# Substitutions in an antibody Fv modelled against a SpoIIAA-like protein

Target, a SpoIIAA-like protein from Bacteroidota: MKRKNYKPFLKENNYVLVQYNFNKTTNTLETKFSEKVTLNEIINYIQSTKNNKKNPRTLKILTDTSTAIFNFSIENLGRIVEENNKSLEKYNCIIDAIIVDNPKNTVLTVLYKELAKTPKYQFKIFATKNAAKKWLNIF

Starting Fv: VH: EVQLVESGGGLVQPGGSLRLSCAASGYTFSKYAMNWVRQAPGKGLEWVGMIKPEKGETRYNQKFKDRFTISVDKSKNTLYLQMNSLRAEDTAVYYCARSPTIIRLIFLDYWGQGTLVTVSS VL: DIQMTQSPSSLSASVGDRVTITCRASKTIEFYLAWYQQKPGKAPKLLIYSAVLLNSGVPSRFSGSGSGTDFTLTISSLQPEDFATYYCQQGDDTPFTFGQGTKVEIK

The site is largely helical, with hydrophobic target residues Ile74, Val107, Leu108, Val110, Leu111 and Leu115 alongside charged Glu75, Lys104 and Glu114. The Fv engages it mainly through CDR-H3, CDR-L1 and CDR-L2. Numbering is sequential along each chain; Fv residues are marked heavy-chain or light-chain, and unmarked residues belong to the target. Every structure and outcome here is a model prediction rather than an experimental result.

## Light-chain p.Ser50Tyr

Light-chain Ser50, in CDR-L2, only grazes Val107 and Leu111. The predicted change in binding for p.Ser50Tyr is a decrease from the starting design. The variant has no reliable modelled pose, so its contacts are unknown. The surrounding loops, as they stand, may not accommodate the ring.

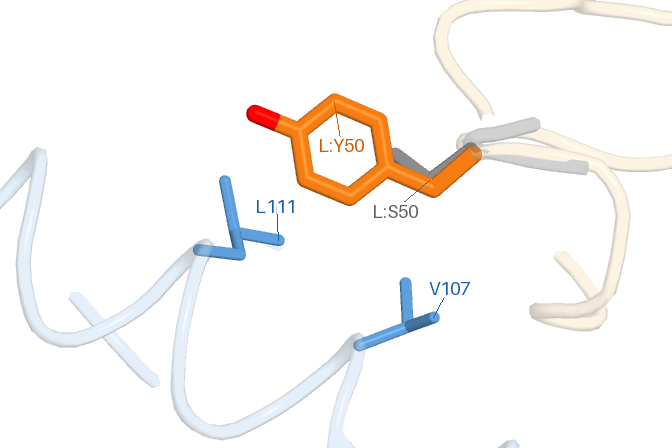
Light-chain p.Ser50Tyr beside Val107 and Leu111, with the old side chain gray, the new one orange and target residues blue. Dashes in these pictures mark polar contacts in a single prediction; the discussion ignores those that don't recur across predictions.

## Light-chain p.Leu53Tyr

Light-chain Leu53, in CDR-L2, rests against Lys104, Val107 and Leu108. The p.Leu53Tyr variant's predicted affinity sinks far below that of the starting design. Its placement is uncertain, but a long, flat phenol plausibly fits poorly where a branched aliphatic side chain sits.

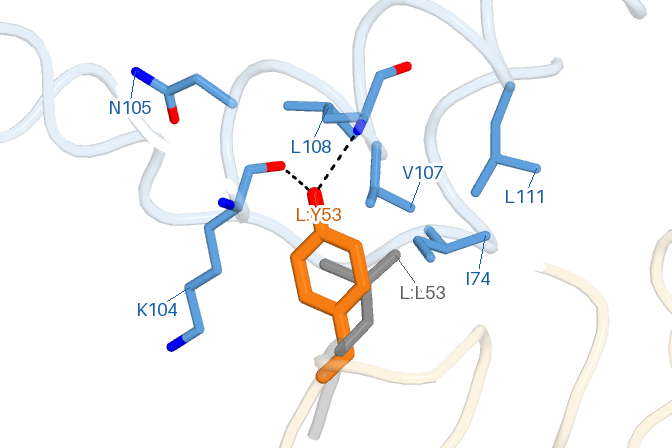
Light-chain p.Leu53Tyr among target residues including Lys104, Val107 and Leu108.

## Light-chain p.Ser50Asp and p.Val52Ile

In CDR-L2, light-chain Ser50 skims Val107 and Leu111, while light-chain Val52 lies against Lys104 and Val107. With aspartate and isoleucine in their places, modelled binding goes down sharply. No dependable pose emerges. A carboxylate beside hydrophobic residues is a likely cost, although the two effects are not separated.

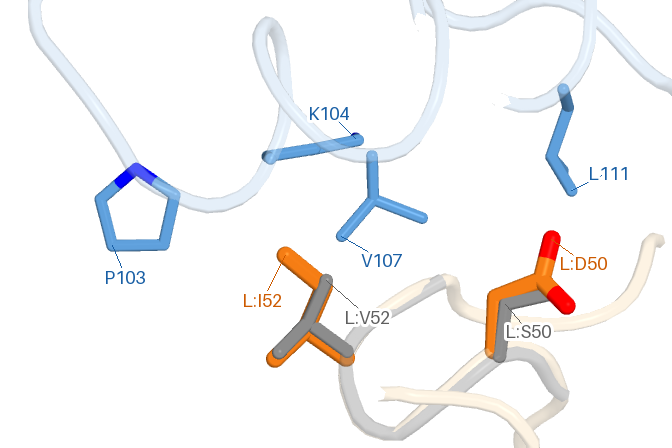
Light-chain p.Ser50Asp and p.Val52Ile, overlaid on the earlier pose, with Pro103, Lys104, Val107 and Leu111.

## Heavy-chain p.Ile102Asp and p.Phe107Tyr

In CDR-H3, heavy-chain Ile102 contacts Leu115 and heavy-chain Phe107 contacts Ile74. Predicted binding with p.Ile102Asp and p.Phe107Tyr worsens. The complex cannot be modelled with confidence. The aspartate may be repelled by nearby Glu114, or the added hydroxyl may suit Ile74 poorly.

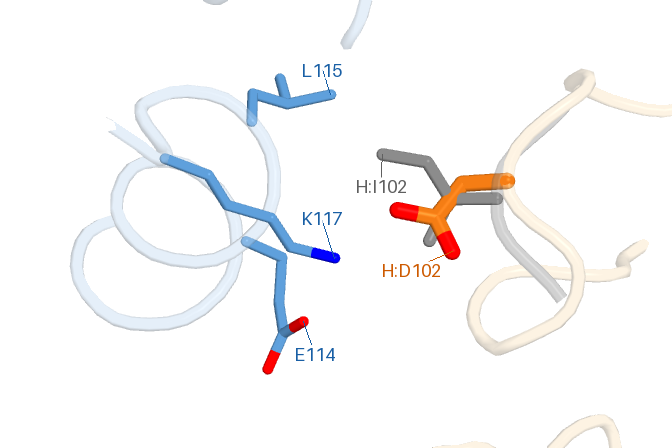
Heavy-chain p.Ile102Asp near Glu114, Leu115 and Lys117.

## Light-chain p.Tyr32Asn and p.Ser50Val

Light-chain Tyr32, in CDR-L1, makes marginal contact with Val110 and Glu114, as light-chain Ser50 does with Val107 and Leu111. Carrying asparagine and valine at these positions, the Fv is predicted to bind far less readily. Without a trustworthy pose, contacts cannot explain the loss or assign it to either substitution.

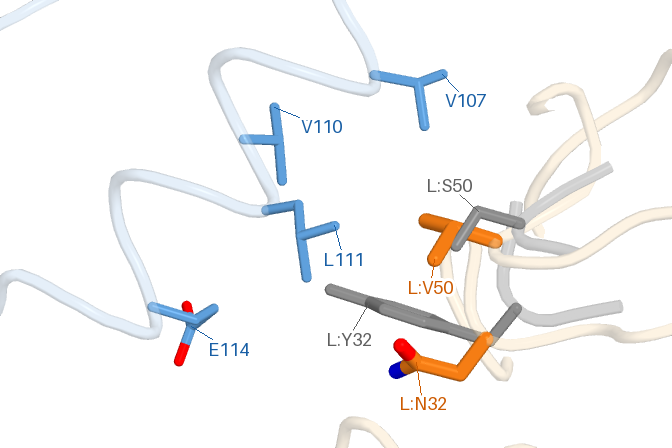
Light-chain p.Tyr32Asn and p.Ser50Val with Val107, Val110, Leu111 and Glu114.

## Light-chain p.Ser50Glu

Glutamate alone replaces light-chain Ser50, at the edge of Val107 and Leu111. This Fv is a far weaker predicted binder than the best design so far, which is still the starting one. Its pose is unresolved. As with aspartate, the likely penalty is stripping water from a charge beside a hydrophobic surface.

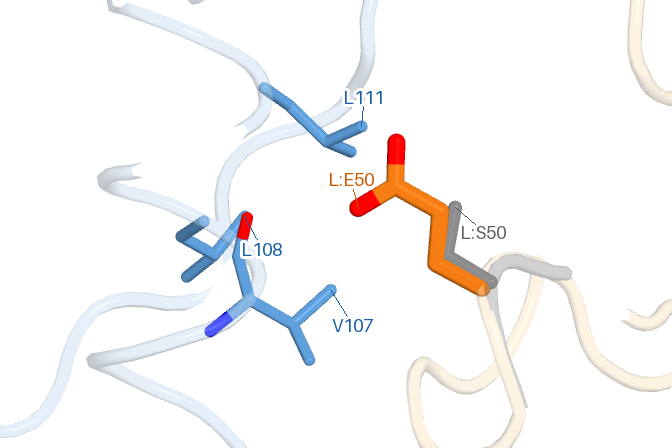
Light-chain p.Ser50Glu, overlaid on the earlier pose, with Val107, Leu108 and Leu111.

## Light-chain p.Leu54Glu

Light-chain Leu54, in CDR-L2, has no persistent target contact. The predicted change in binding for p.Leu54Glu is negligible, and the substitution is not kept. The glutamate forms a salt bridge with Lys104, and heavy-chain Leu105 gains contact with Leu115. The ion pair may only repay the cost of desolvating its charges.

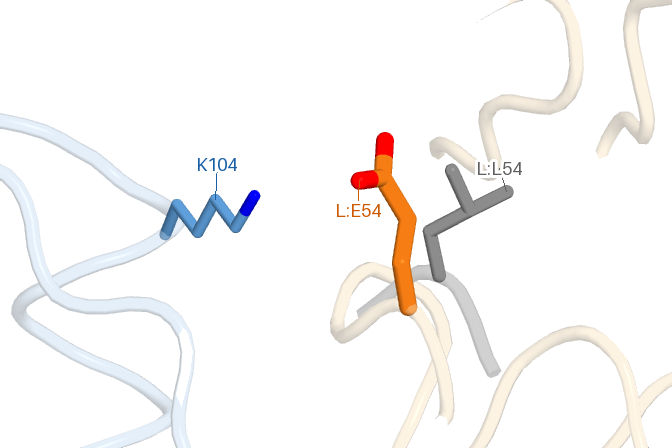
Light-chain p.Leu54Glu beside Lys104.

## Heavy-chain p.Arg98Glu

Heavy-chain Arg98, at the base of CDR-H3, forms a salt bridge with Glu75. The p.Arg98Glu variant's affinity is expected to fall far below that of the starting design. No convincing pose is found. Reversing the charge probably turns attraction into repulsion, where heavy-chain Asp109 already lies close to Glu75.

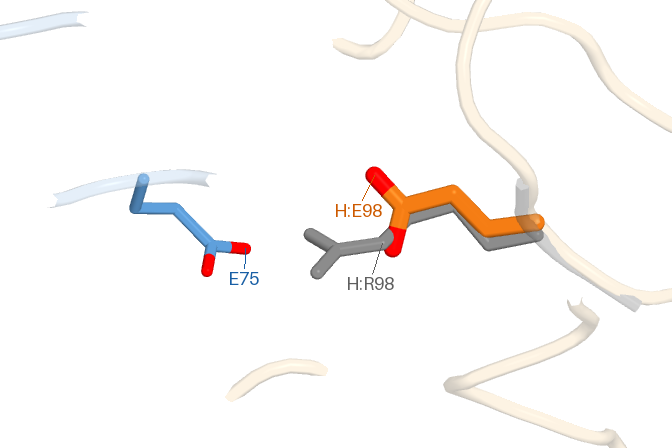
Heavy-chain p.Arg98Glu, overlaid on the earlier pose, with Glu75.

## Heavy-chain p.Phe107Gly and light-chain p.Val52Tyr

Glycine replaces heavy-chain Phe107, which sits against Ile74, and tyrosine replaces light-chain Val52, which meets Lys104 and Val107. With this pair, computed binding goes up, and the variant becomes the best design so far.

The tyrosine retains the valine's contacts and reaches Pro103. The glycine hardly meets Ile74, but heavy-chain Pro100 and Ile106 now close against that residue, the latter also contacting Leu111. Heavy-chain Tyr32 loses its hydrogen bond to Glu75, and heavy-chain Leu105 leaves Leu111. Removing the phenyl ring may let CDR-H3 resettle while the tyrosine covers more helix, but neither substitution is tested alone.

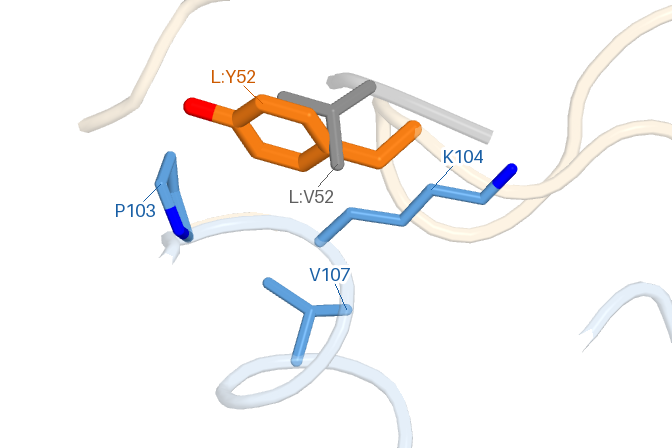
Light-chain p.Val52Tyr with Pro103, Lys104 and Val107.

## Heavy-chain p.Ile102Lys

Heavy-chain Ile102, in CDR-H3, leans on Leu115. Predicted binding with p.Ile102Lys improves, and the substitution is carried forward. The lysine only brushes Glu114, but heavy-chain Ile103 gains packing against Glu114 and Leu115, and light-chain Phe31 reaches Leu111. The benefit may come from this repacking and from a positive charge near Glu114, although no salt bridge is modelled.

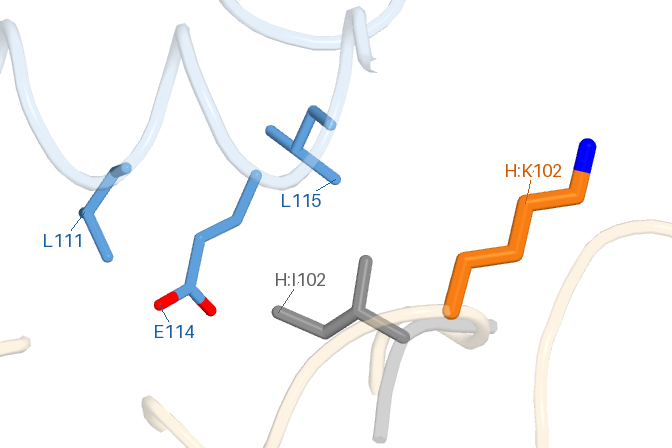
Heavy-chain p.Ile102Lys with Leu111, Glu114 and Leu115.

## Light-chain p.Ser50Tyr in the substituted Fv

Light-chain Ser50 still makes only glancing contact with Val107 and Leu111. Given tyrosine here, the Fv is predicted to bind the target more readily, and it becomes the best design so far.

The ring lies across Val107, Val110 and Leu111, and light-chain Ser56 gains contact with Ser73. In exchange, light-chain Phe31 leaves Leu111, light-chain Tyr52 leaves Lys104, and light-chain Tyr32 loses a hydrogen bond to Glu114. Because the same substitution is unfavorable in the starting design, the intervening changes probably position the loops so that the ring can cover this hydrophobic patch.

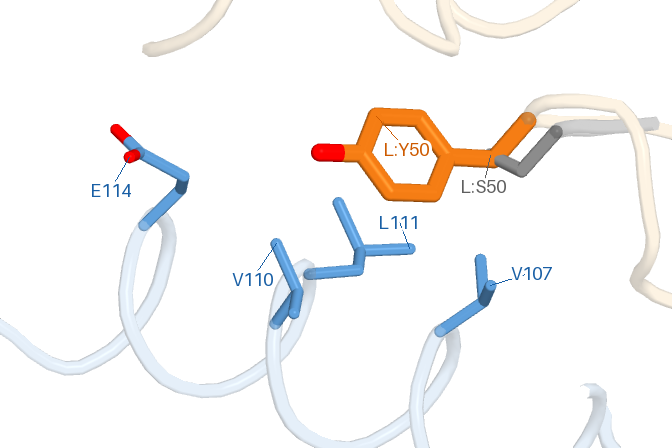
Light-chain p.Ser50Tyr with Val107, Val110, Leu111 and Glu114.

## Light-chain p.Leu53Thr

Light-chain Leu53 now packs against Leu108. The p.Leu53Thr variant's modelled affinity drops far below that of the best design so far. Threonine scarcely reaches Phe72 and Leu108, and heavy-chain Ile103 loses Leu115. Since both a larger and a smaller replacement fare badly, the position appears to need leucine's shape and hydrophobicity.

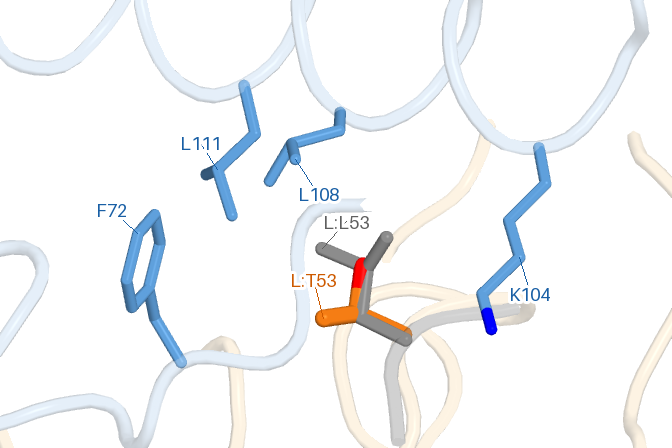
Light-chain p.Leu53Thr with Phe72, Lys104, Leu108 and Leu111.

## Heavy-chain p.Arg98Asn

Heavy-chain Arg98 still pairs with Glu75. With neutral asparagine in its place, predicted binding goes down steeply. The asparagine holds no lasting target contact, and light-chain Tyr50 loses Val110. Heavy-chain Tyr110 gains a hydrogen bond to Glu75 and heavy-chain Asp109 meets Ile74, but these apparently cannot replace the salt bridge.

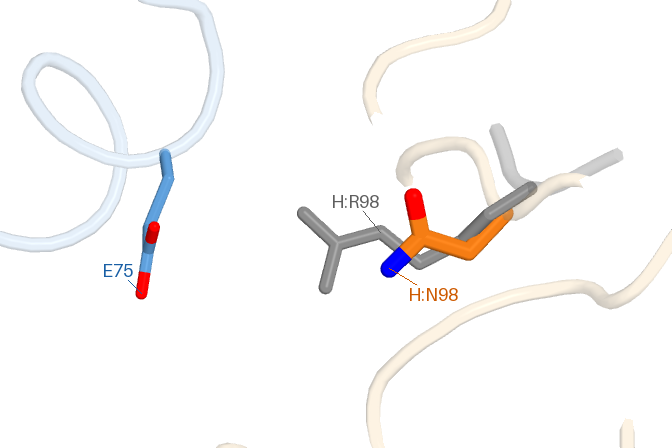
Heavy-chain p.Arg98Asn beside Glu75.

## Heavy-chain p.Lys102Ile and light-chain p.Leu33Val

Heavy-chain Lys102 reverts to isoleucine, and light-chain Leu33, in CDR-L1, becomes valine; neither consistently touches the target in the best design so far. Computed binding with the pair worsens. The isoleucine regains Leu115 as heavy-chain Ile103 loses it, and the valine makes no stable contact. This agrees with the earlier preference for lysine, though an indirect effect of the valine cannot be excluded.

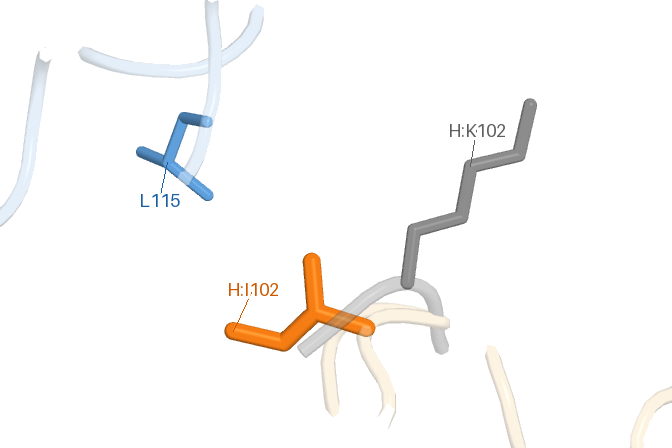
Heavy-chain p.Lys102Ile beside Leu115.

## Heavy-chain p.Arg98Lys

Lysine replaces heavy-chain Arg98, the partner of Glu75, preserving the positive charge. So substituted, the Fv is expected to bind less readily. The lysine forms no lasting contact with the target. The loss is milder than with asparagine, suggesting that charge helps but that the salt bridge depends on arginine's reach and guanidinium geometry.

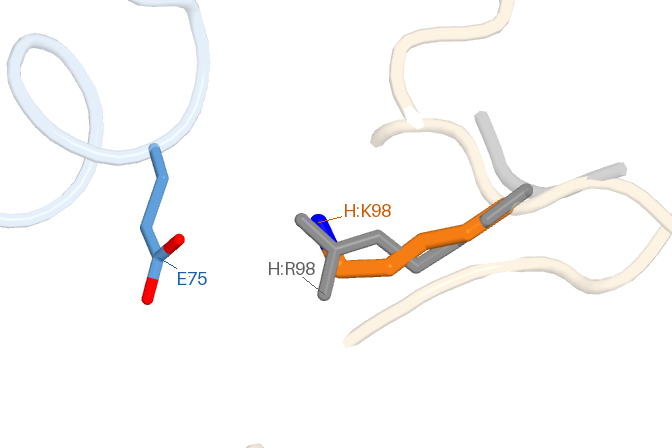
Heavy-chain p.Arg98Lys beside Glu75.

## Heavy-chain p.Tyr110Asn and light-chain p.Phe31Asp

Heavy-chain Tyr110, in CDR-H3, lightly contacts Glu75, and light-chain Phe31, in CDR-L1, rests on Val107. With asparagine and aspartate in their places, the Fv is a far weaker predicted binder than the best design so far. No reliable complex results. Trading an aromatic ring for a charge beside Val107 is a plausible cause, but it is not isolated.

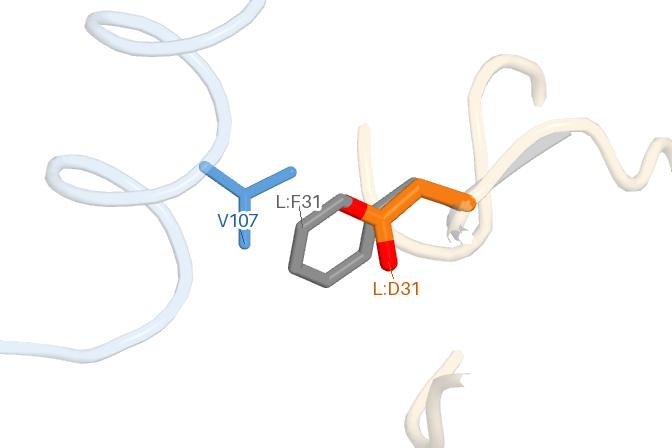
Light-chain p.Phe31Asp, overlaid on the earlier pose, with Val107.

## Heavy-chain p.Ile102Lys and p.Phe107Gly with light-chain p.Ser50Tyr and p.Val52Tyr

The best design overall carries these four substitutions: VH: EVQLVESGGGLVQPGGSLRLSCAASGYTFSKYAMNWVRQAPGKGLEWVGMIKPEKGETRYNQKFKDRFTISVDKSKNTLYLQMNSLRAEDTAVYYCARSPTKIRLIGLDYWGQGTLVTVSS VL: DIQMTQSPSSLSASVGDRVTITCRASKTIEFYLAWYQQKPGKAPKLLIYYAYLLNSGVPSRFSGSGSGTDFTLTISSLQPEDFATYYCQQGDDTPFTFGQGTKVEIK

Its predicted binding is far better than that of the starting design, and its interface is modelled with confidence.

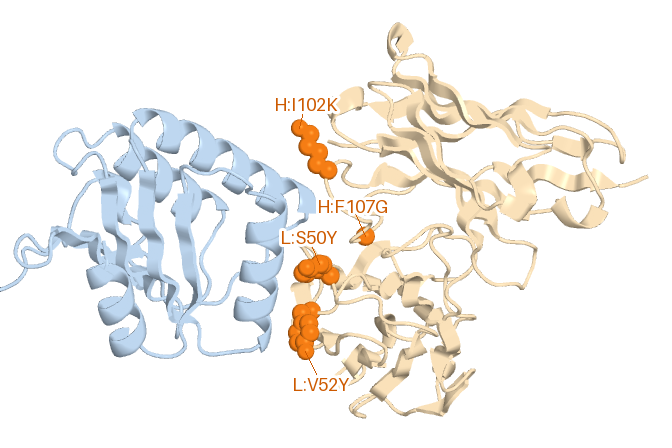
The final complex, with the target pale blue, the Fv pale orange and side chains that differ from the start as orange spheres.

The predictions favor broad hydrophobic coverage of the target's helical face, anchored by a salt bridge from heavy-chain Arg98 to Glu75. Aromatic light-chain Phe31, Tyr50 and Tyr52 gather around Val107, with light-chain Tyr50 extending to Val110 and Leu111, while aliphatic light-chain Leu53 fits Leu108. Nonpolar heavy-chain Pro100 and Ile106 cover Ile74, and heavy-chain Ile103 covers Leu115. Light-chain Tyr49, a framework residue, hydrogen-bonds to the Phe72 backbone and packs against Phe72, Ser73, Ile74 and Leu111, with light-chain Leu54 and Ser56 touching the target loop at Asn71 and Ser73.

The predictions also favor lysine at heavy-chain position 102, and glycine at heavy-chain position 107 together with light-chain Tyr52. Tyrosine at light-chain position 50 helps with those changes in place but hurts in the starting design. They disfavor acidic side chains facing the Val107 and Leu111 patch, a bulkier or smaller polar residue in place of light-chain Leu53, and replacement of heavy-chain Arg98, even by lysine.